Student: The target is D-alanine--D-alanine ligase from the Patescibacteria group, and the binder is a minibinder.

Target sequence: MKKLRVALLLGGKSAEREISIKTGKMITKNLDKKKYQVFLFDPARDLLKLANSLKKKKIDVVFPALHGTFGEDGTIQGMLELFGIPYVFSGALASALAMDKDMAKKVFKKEKIPVPKHFVFTKNNYISLKKIKFPCVVKPLSQGSSVGVTIVTAPSQLKKALKYALEFGPRAMIEDFIEGREVTAAVLGNSKPQALPLIEIKPKVSKFFDYSAKYEVGGSEEICPAQINSVLTKKIQDLAIKTHMALGCHGVTRTDLILHGSQPFVLEINTIPGMTKTSLVPQAAAAAGIDFPELLDRLIELAREK

Starting binder: SFFLKIFSKNEDFKEIKKELLKEVEKYFKEYEKDGKGGSEKAELLKILVEFFLKQSEKTQKQVFKLIFKFYLEYRN

In silico complex, binder last:
């Protein structure tokens, strides 16, 4: 039986290089050696080597275990499209839209997907304080992490929060703060996606105005499946499927939501979610009876559709 | 002024593509004139442009900014 030749991309130049290397090594360890022959490429130094391998048709599928810029913004996806090679996760357009929170929310609003109200701030524009509801969340517009995020409770705090967010890029977002339960929904599939069991993320300390617990080691608890009634679970899962489809995503995505009472609000969608055994998507898959090696097999199968 | 065309509200993709390819071709001629072998960046850009030109116009529109991004990185 002929093994599929998998180009696994890990590392890269983004701030999330070290996490990507760790994730890529975990994936390599769990890919079935009887099915796959794995070749490692680091985009920080191996792009020409990768391009030559693709040109010579030495690779059957690409698995980008990349996070942040280049890996999640459509750049590597666009490169791979040039060669007509199957690759895991979403395509170039979906990745670019998901990374740009302003553009993503415009699409979600058109599709009637509930999102918090927001404004975009740059150094060159003015925003009237009358338009801003407090508390609000100030964050970088095009970052794939929680870095640069401030919860602002009063107008006097806004200038400092915006300055901080702009350290991470030229655009910031001021978003309505939605109090509620933090829920994550994984969606697996292409044209007929399925939602996986929900995960709730709870702080282990004070919940109101204390985001530090969420980002500390051992500062939050991940509950899978989330303890949410079946009707509301279905509502959130359907919304996550709708979000996945609205951007044209493929493979697997992670939609992050706030549940305010019985009303879910979509915060963002991640097109290359964390892929270690203890990451949220693998946890959700395990709760559905899909172990990590099987999840990886399914992702490669989804990449090879079409 | 090429950069101004890229960032303007120019909706004529065929003209933008033509201008980008002229700039990339000029870069390759300057590199071959001055260089001794394949810079990995220049060789990568050459491969990417080669395969870009083989794509449908739909795919070219989707990945156009990729070629421009690599050109800017390697030009400087």
């Amino acid at each position: 039986m002929k093994k599929l030749r998998v180009a696994l991309l890990l590392g890269g130049k983004s701030a999330e290089r070290e996490i990507s290397i760790k994730t890529g090594k975990m994936i390599t360890k769990n890919l079935d050696k009887k099915k796959y022959q794995v070749f490692l490429f680091d985009p920080a130094r191996d792009l020409l080597k990768l391009a030559n391998s693709l040109k010579k048709k030495k690779i059957d599928v690409v698995f980008p275990a990349l996070h942040g810029t280049f890996g999640e913004d459509g750049t590597i996806q666009g490169m791979l499209e040039l060669f007509g090679i199957p690759y895991v996760f979403s395509g170039a357009l979906a990745s670019a839209l998901a990374m740009d929170k302003d553009m993503a929310k415009k699409v979600f609003k058109k599709e009637k997907i509930p999102v918090p109200k927001h404004f975009v701030f740059t150094k060159n524009n003015y925003i009237s304080l009358k338009k801003i509801k407090f508390p609000c969340v100030v964050k970088p517009l095009s970052q794939g992490s929680s870095v640069g995020v401030t919860i602002v409770t009063a107008p006097s705090q806004l200038k400092k929060a915006l300055k901080y967010a702009l350290e991470f890029g030229p655009r910031a977002m001021i978003e309505d703060f939605i109090e509620g339960r933090e829920v994550t929904a994984a969606v697996l599939g292409n044209s007929k996606p399925q939602a996986l069991p929900l995960i709730e993320i709870k702080p282990k300390v004070s919940k109101f105005f204390d985001y530090s617990a969420k980002y500390e080691v051992g500062g939050s608890e991940e509950i899978c499946p989330a303890q949410i009634n079946s009707v509301l679970t279905k509502k959130i899962q359907d919304l996550a499927i709708k979000t996945h489809m609205a951007l044209g995503c493929h493979g697997v995505t992670r939609t992050d939501l706030i549940l305010h009472g019985s009303q879910p609000f979509v915060l963002e969608i991640n097109t290359i979610p964390g892929m270690t055994k203890t990451s949220l998507v693998p946890q959700a898959a395990a709760a559905a009876g899909i172990d990590f090696p099987e999840l990886l097999d399914r992702l490669i199968e989804l990449a090879r559709e079409k | 002024s090429f950069f101004l065309k890229i960032f303007s509200k120019n909706e004529d993709f065929k003209e933008i593509k033509k201008e980008l390819l002229k700039e990339v071709e000029k870069y390759f001629k300057e590199y071959e004139k001055d260089g001794k072998g394949g810079s990995e960046k220049a060789e990568l850009l050459k491969i990417l442009v080669e395969f870009f030109l083989k794509q449908s116009e739909k795919t070219q529109k989707q990945v156009f900014k990729l070629i421009f991004k690599f050109y800017l990185e390697y030009r400087n």

All structures and binding outcomes here come from computer prediction rather than measurement.

What does the binder mutation Leu44→Phe do?

Tutor: Predicted binding is weaker. Leu44, on the binder's third helix, rests against the target's Leu47 and Leu48. With phenylalanine there, the complex has no reliable placement, so the contacts cannot tell us why. The starting design remains the parent.

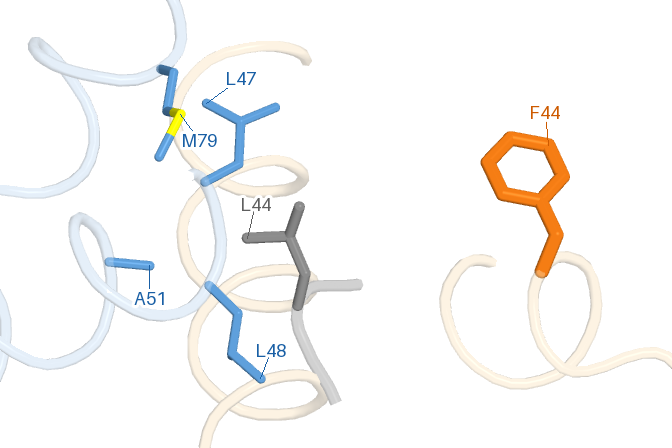
Leu44→Phe overlaid on the parent's pose near target Leu47, Leu48, Ala51 and Met79, with the old side chain gray, the new one orange and target residues blue. Here and below, any dashes link polar atoms that lie close in one sampled model; the discussion ignores those that don't recur across predictions.

Student: And Glu50→Trp, on the same helix?

Tutor: This candidate underperforms in silico. Glu50 forms a salt bridge with the target's Lys55, which an uncharged tryptophan cannot do. Losing that pairing is a plausible cause, though the candidate's position on the target is too uncertain to confirm it. Glu50 stays.

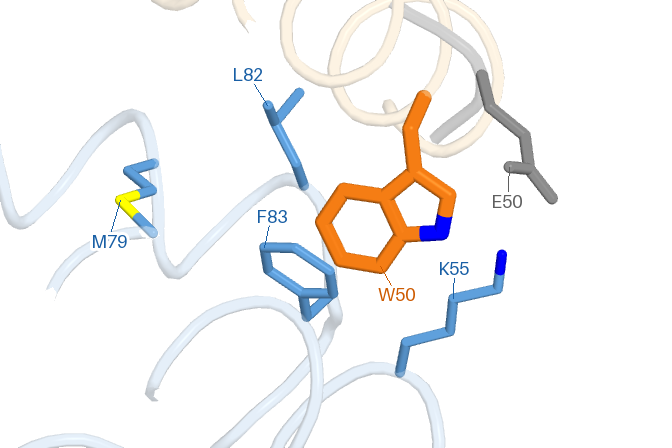
Glu50→Trp overlaid on the parent's pose, with target Lys55, Met79, Leu82 and Phe83.

Student: What about Lys65→Phe, on the fourth helix?

Tutor: Predicted affinity increases, and this becomes the parent. Lys65 has no lasting contact with the target, whereas the phenylalanine grazes target Gly74 and Thr75. Next door, binder Leu66 trades its contact with Gly78 for one with Leu82. Glycine leaves backbone exposed for a flat ring to cover, which may help, but such a light touch is only a partial explanation.

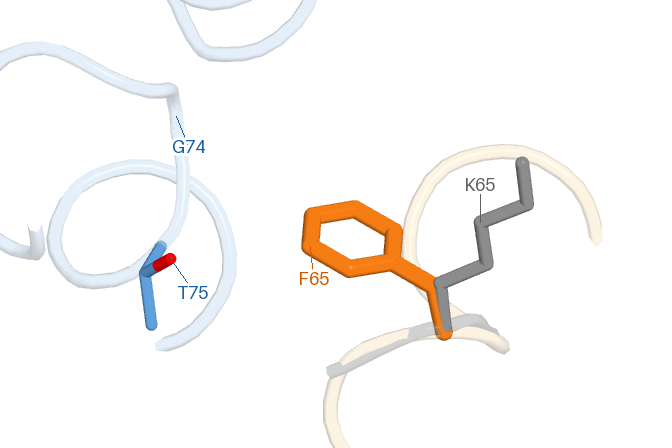
Lys65→Phe beside target Gly74 and Thr75.

Student: How does Leu66→Glu fare?

Tutor: The modelled interface deteriorates. Leu66 lies against target Thr75, Met79 and Leu82, while the glutamate reaches only Gly74. The binder's Ile67 and Phe70 pick up contacts, but these do not compensate. A charge probably suits this largely nonpolar patch poorly, so the mutation is dropped.

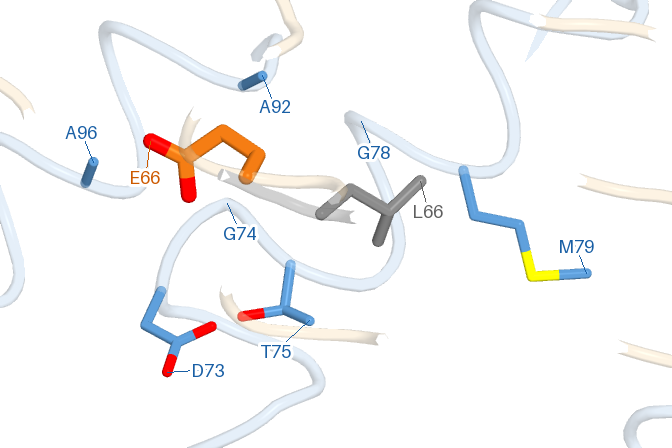
Leu66→Glu among target residues including Gly74, Thr75, Gly78 and Met79.

Student: Suppose Glu40→Asn and Leu44→Tyr come together.

Tutor: Predicted binding is reduced, and neither is kept. On the third helix, Asn40 touches target Leu48 just as Glu40 does. Tyr44 retains Leu47 and Leu48 and extends to Ala51 and Met79. Binder Phe70 also gains Met79, but Leu66 and Lys69 both lose their packing against Thr75. Gains in one place may be costing contact in another, although we cannot assign that to either mutation.

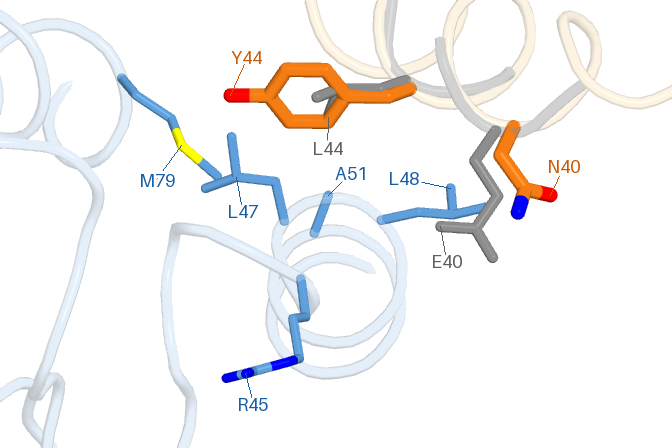
Leu44→Tyr and Glu40→Asn, with target Arg45, Leu47, Leu48, Ala51 and Met79.

Student: What happens with Leu44→His?

Tutor: Predicted affinity decreases sharply, so the parent stands. In place of leucine's packing against target Leu47 and Leu48, there is no dependable arrangement to inspect. My inference is that a polar ring is a poor partner for two leucines, which offer its nitrogens no side-chain hydrogen bonds.

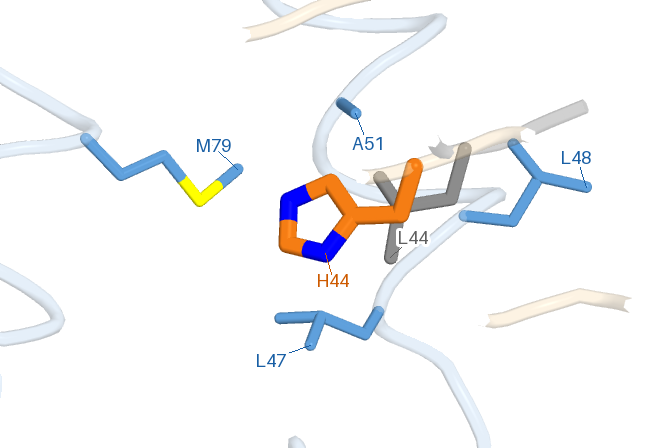
Leu44→His near target Leu47, Leu48, Ala51 and Met79.

Student: And Leu66→Val?

Tutor: It outperforms the parent in silico and replaces it. Where leucine touches target Thr75, Met79 and Leu82, valine sits against Gly78 and Met79. Binder Gln55 also stops packing against Leu82. Valine stays nonpolar, unlike glutamate, and its shorter side chain may let the fourth helix settle more comfortably over the target's glycine.

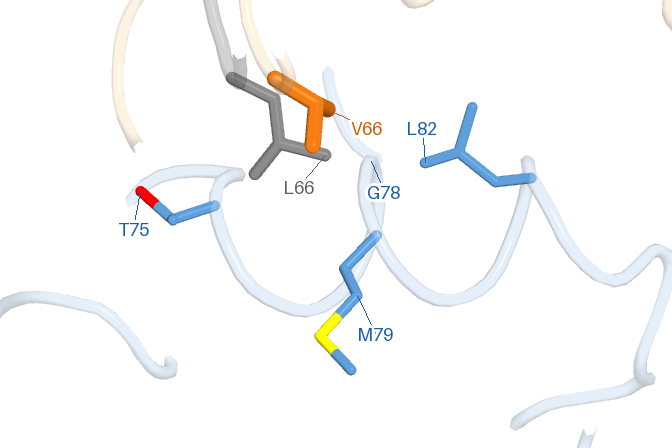
Leu66→Val facing target Thr75, Gly78, Met79 and Leu82.

Student: Back on the third helix, what does Phe51→Leu do?

Tutor: Predicted binding is essentially unchanged. Leucine keeps the phenylalanine's contacts with target Leu82 and Phe83 but gives up Lys55, and binder Ile47 loses Ala51. This suggests that covering the hydrophobic pair matters more than having an aromatic ring. With no gain, the parent keeps Phe51.

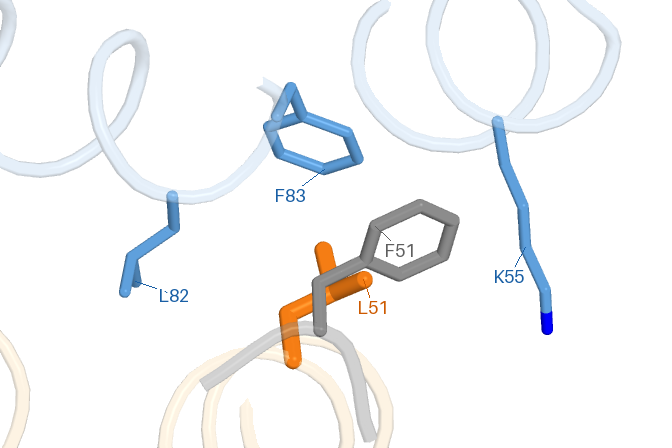
Phe51→Leu next to target Lys55, Leu82 and Phe83.

Student: What about Phe65→Ser?

Tutor: Predicted binding is much weaker. In the current parent, Phe65 has settled against target Gly74, Gly78 and Ala92, while serine holds no consistent contact. The binder shifts, losing the salt bridge from its Glu50 to Lys55 and the packing of its Lys69 against Thr75. Since neither lysine nor serine engages here, the large nonpolar ring seems to help anchor the binder. It stays.

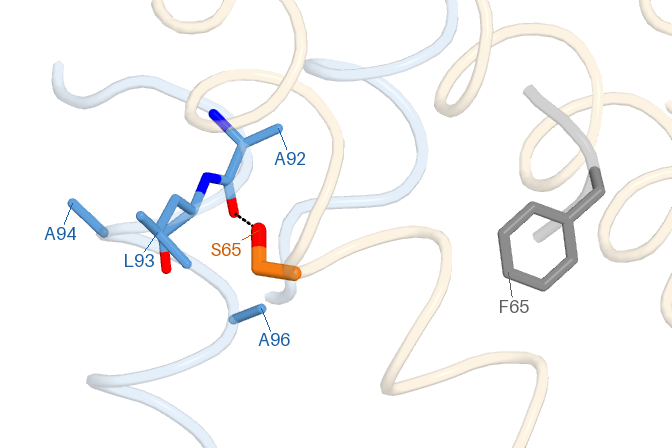
Phe65→Ser with the parent overlaid on the new pose, near target Ala92, Leu93, Ala94 and Ala96.

Student: How do Tyr31→Met and Ala42→Val do as a pair?

Tutor: Predicted binding is improved, and both carry forward into the new parent. Position 31 is on the binder's second helix and position 42 on its third, and neither makes steady contact with the target before or after. The contacts therefore leave this result unexplained. Packing within the binder could be involved, but we cannot tell which mutation matters.

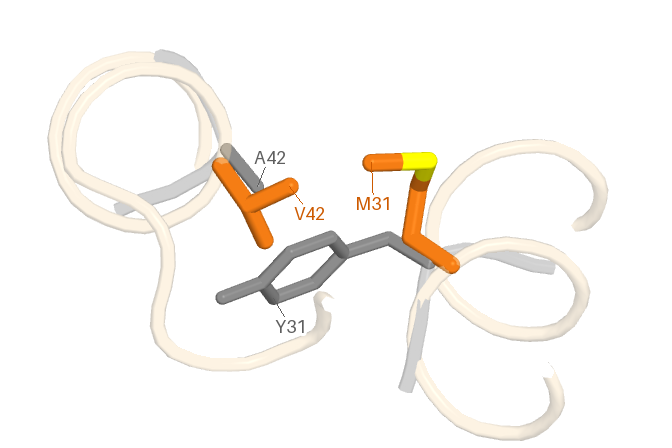
Tyr31→Met and Ala42→Val, with no target residue close enough to be drawn.

Student: What does Leu44→Phe do in this parent?

Tutor: Predicted affinity stays about level, so Leu44 is retained. The ring keeps leucine's contacts with target Leu47 and Leu48 and adds Ala51 and Met79, without any evident benefit. The same mutation underperforms in silico in the starting design, so tolerance for it appears to depend on the rest of the binder.

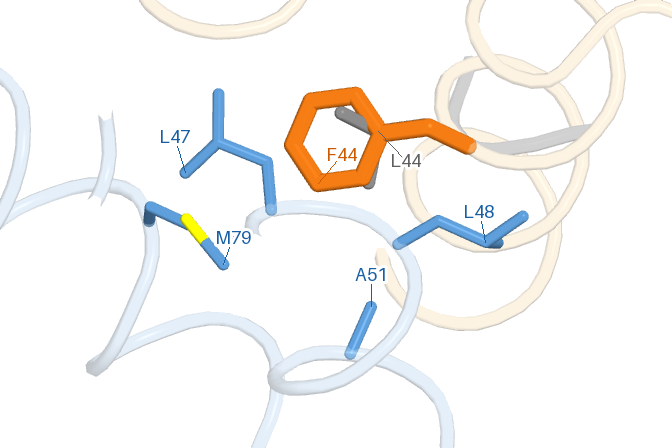
Leu44→Phe with target Leu47, Leu48, Ala51 and Met79.

Student: And Leu44→Ile together with Gln55→Ser?

Tutor: The modelled interface deteriorates, and both are discarded. Isoleucine touches the same target leucines as Leu44. Gln55, in the loop between the binder's third and fourth helices, hydrogen-bonds to the backbone of target Leu82, and the shorter serine loses that contact. Binder Phe65 also comes away from Gly78. The missing hydrogen bond is a reasonable suspect, but isoleucine's different branching could contribute too.

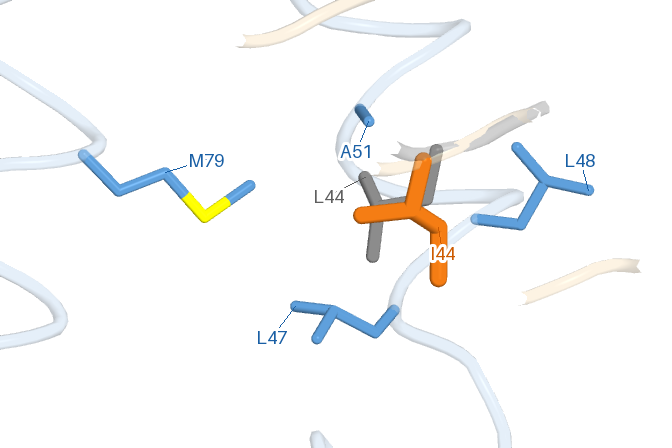
Leu44→Ile near target Leu47, Leu48, Ala51 and Met79.

Student: What about Phe2→Pro?

Tutor: It makes no real difference to predicted binding and is not adopted. Neither residue has a sustained contact with the target. Proline often disrupts helices, but position 2 is at the very start of the binder's first helix, where it is usually easier to accommodate.

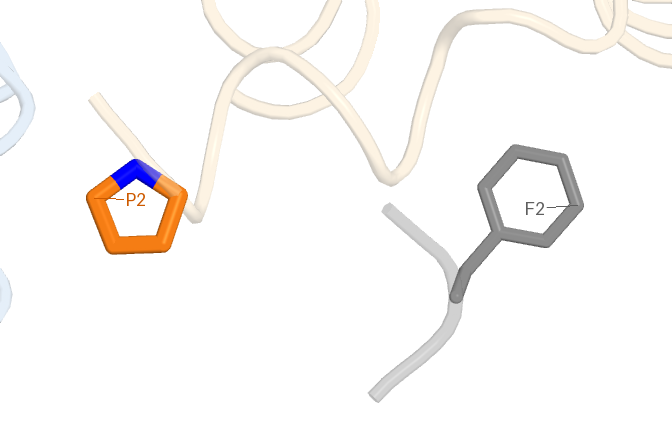
Phe2→Pro with the parent overlaid on the new pose and no target residue near enough to show.

Student: And the binder's Leu48→Met?

Tutor: The candidate performs about as well as the parent in silico, so the leucine stays. From the third helix, Leu48 meets target Met79, Leu82 and Phe83, while methionine meets only Leu82. Meanwhile, binder Val66 gains Leu82 and Phe65 loses Thr75. The patch seems to tolerate some reshuffling among nonpolar side chains.

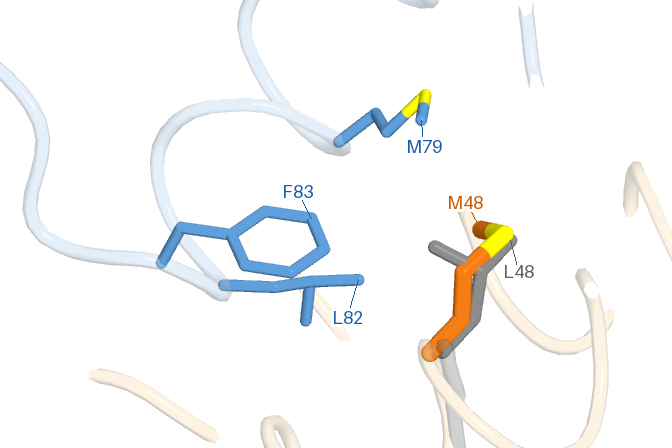
Leu48→Met beside target Met79, Leu82 and Phe83.

Student: Which design comes out best overall?

Tutor: The one carrying Tyr31→Met, Ala42→Val, Lys65→Phe and Leu66→Val. Its predicted binding is far stronger than the starting design's, and its interface is modelled with confidence.

Final binder: SFFLKIFSKNEDFKEIKKELLKEVEKYFKEMEKDGKGGSEKVELLKILVEFFLKQSEKTQKQVFFVIFKFYLEYRN

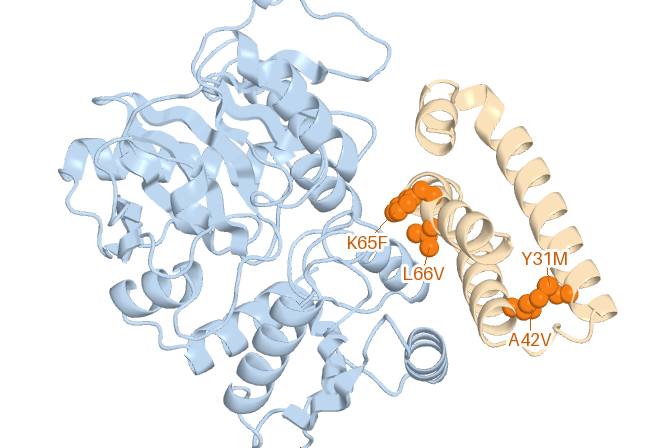
The final complex, with the target pale blue, the binder pale orange and side chains that differ from the start as orange spheres.

Student: So what does this target want from a binder?

Tutor: The predictions favor nonpolar side chains on the binder's third and fourth helices. Leu44 covers the target's Leu47 and Leu48, while binder Ile47, Leu48, Phe51, Phe52 and Val63 gather around target Met79, Leu82 and Phe83. Leucine at 51 or methionine at 48 serves about equally well. Position 65 favors a large ring over target Gly74, Thr75, Gly78 and Ala92, and position 66 a compact valine against Gly78 and Met79.

Polar contacts accompany this core: binder Glu50 pairs with Lys55, Gln55 bonds to the backbone of Leu82, and Lys69 engages Asp73 and Thr75. These look worth preserving, though only Glu50 is mutated on its own. Met31 and Val42 are favored as a pair, for reasons the interface does not reveal.

The predictions argue against histidine at 44, tryptophan at 50, serine at 65 and glutamate at 66. Nor do they reward extra bulk at 44, even when it touches more of the target.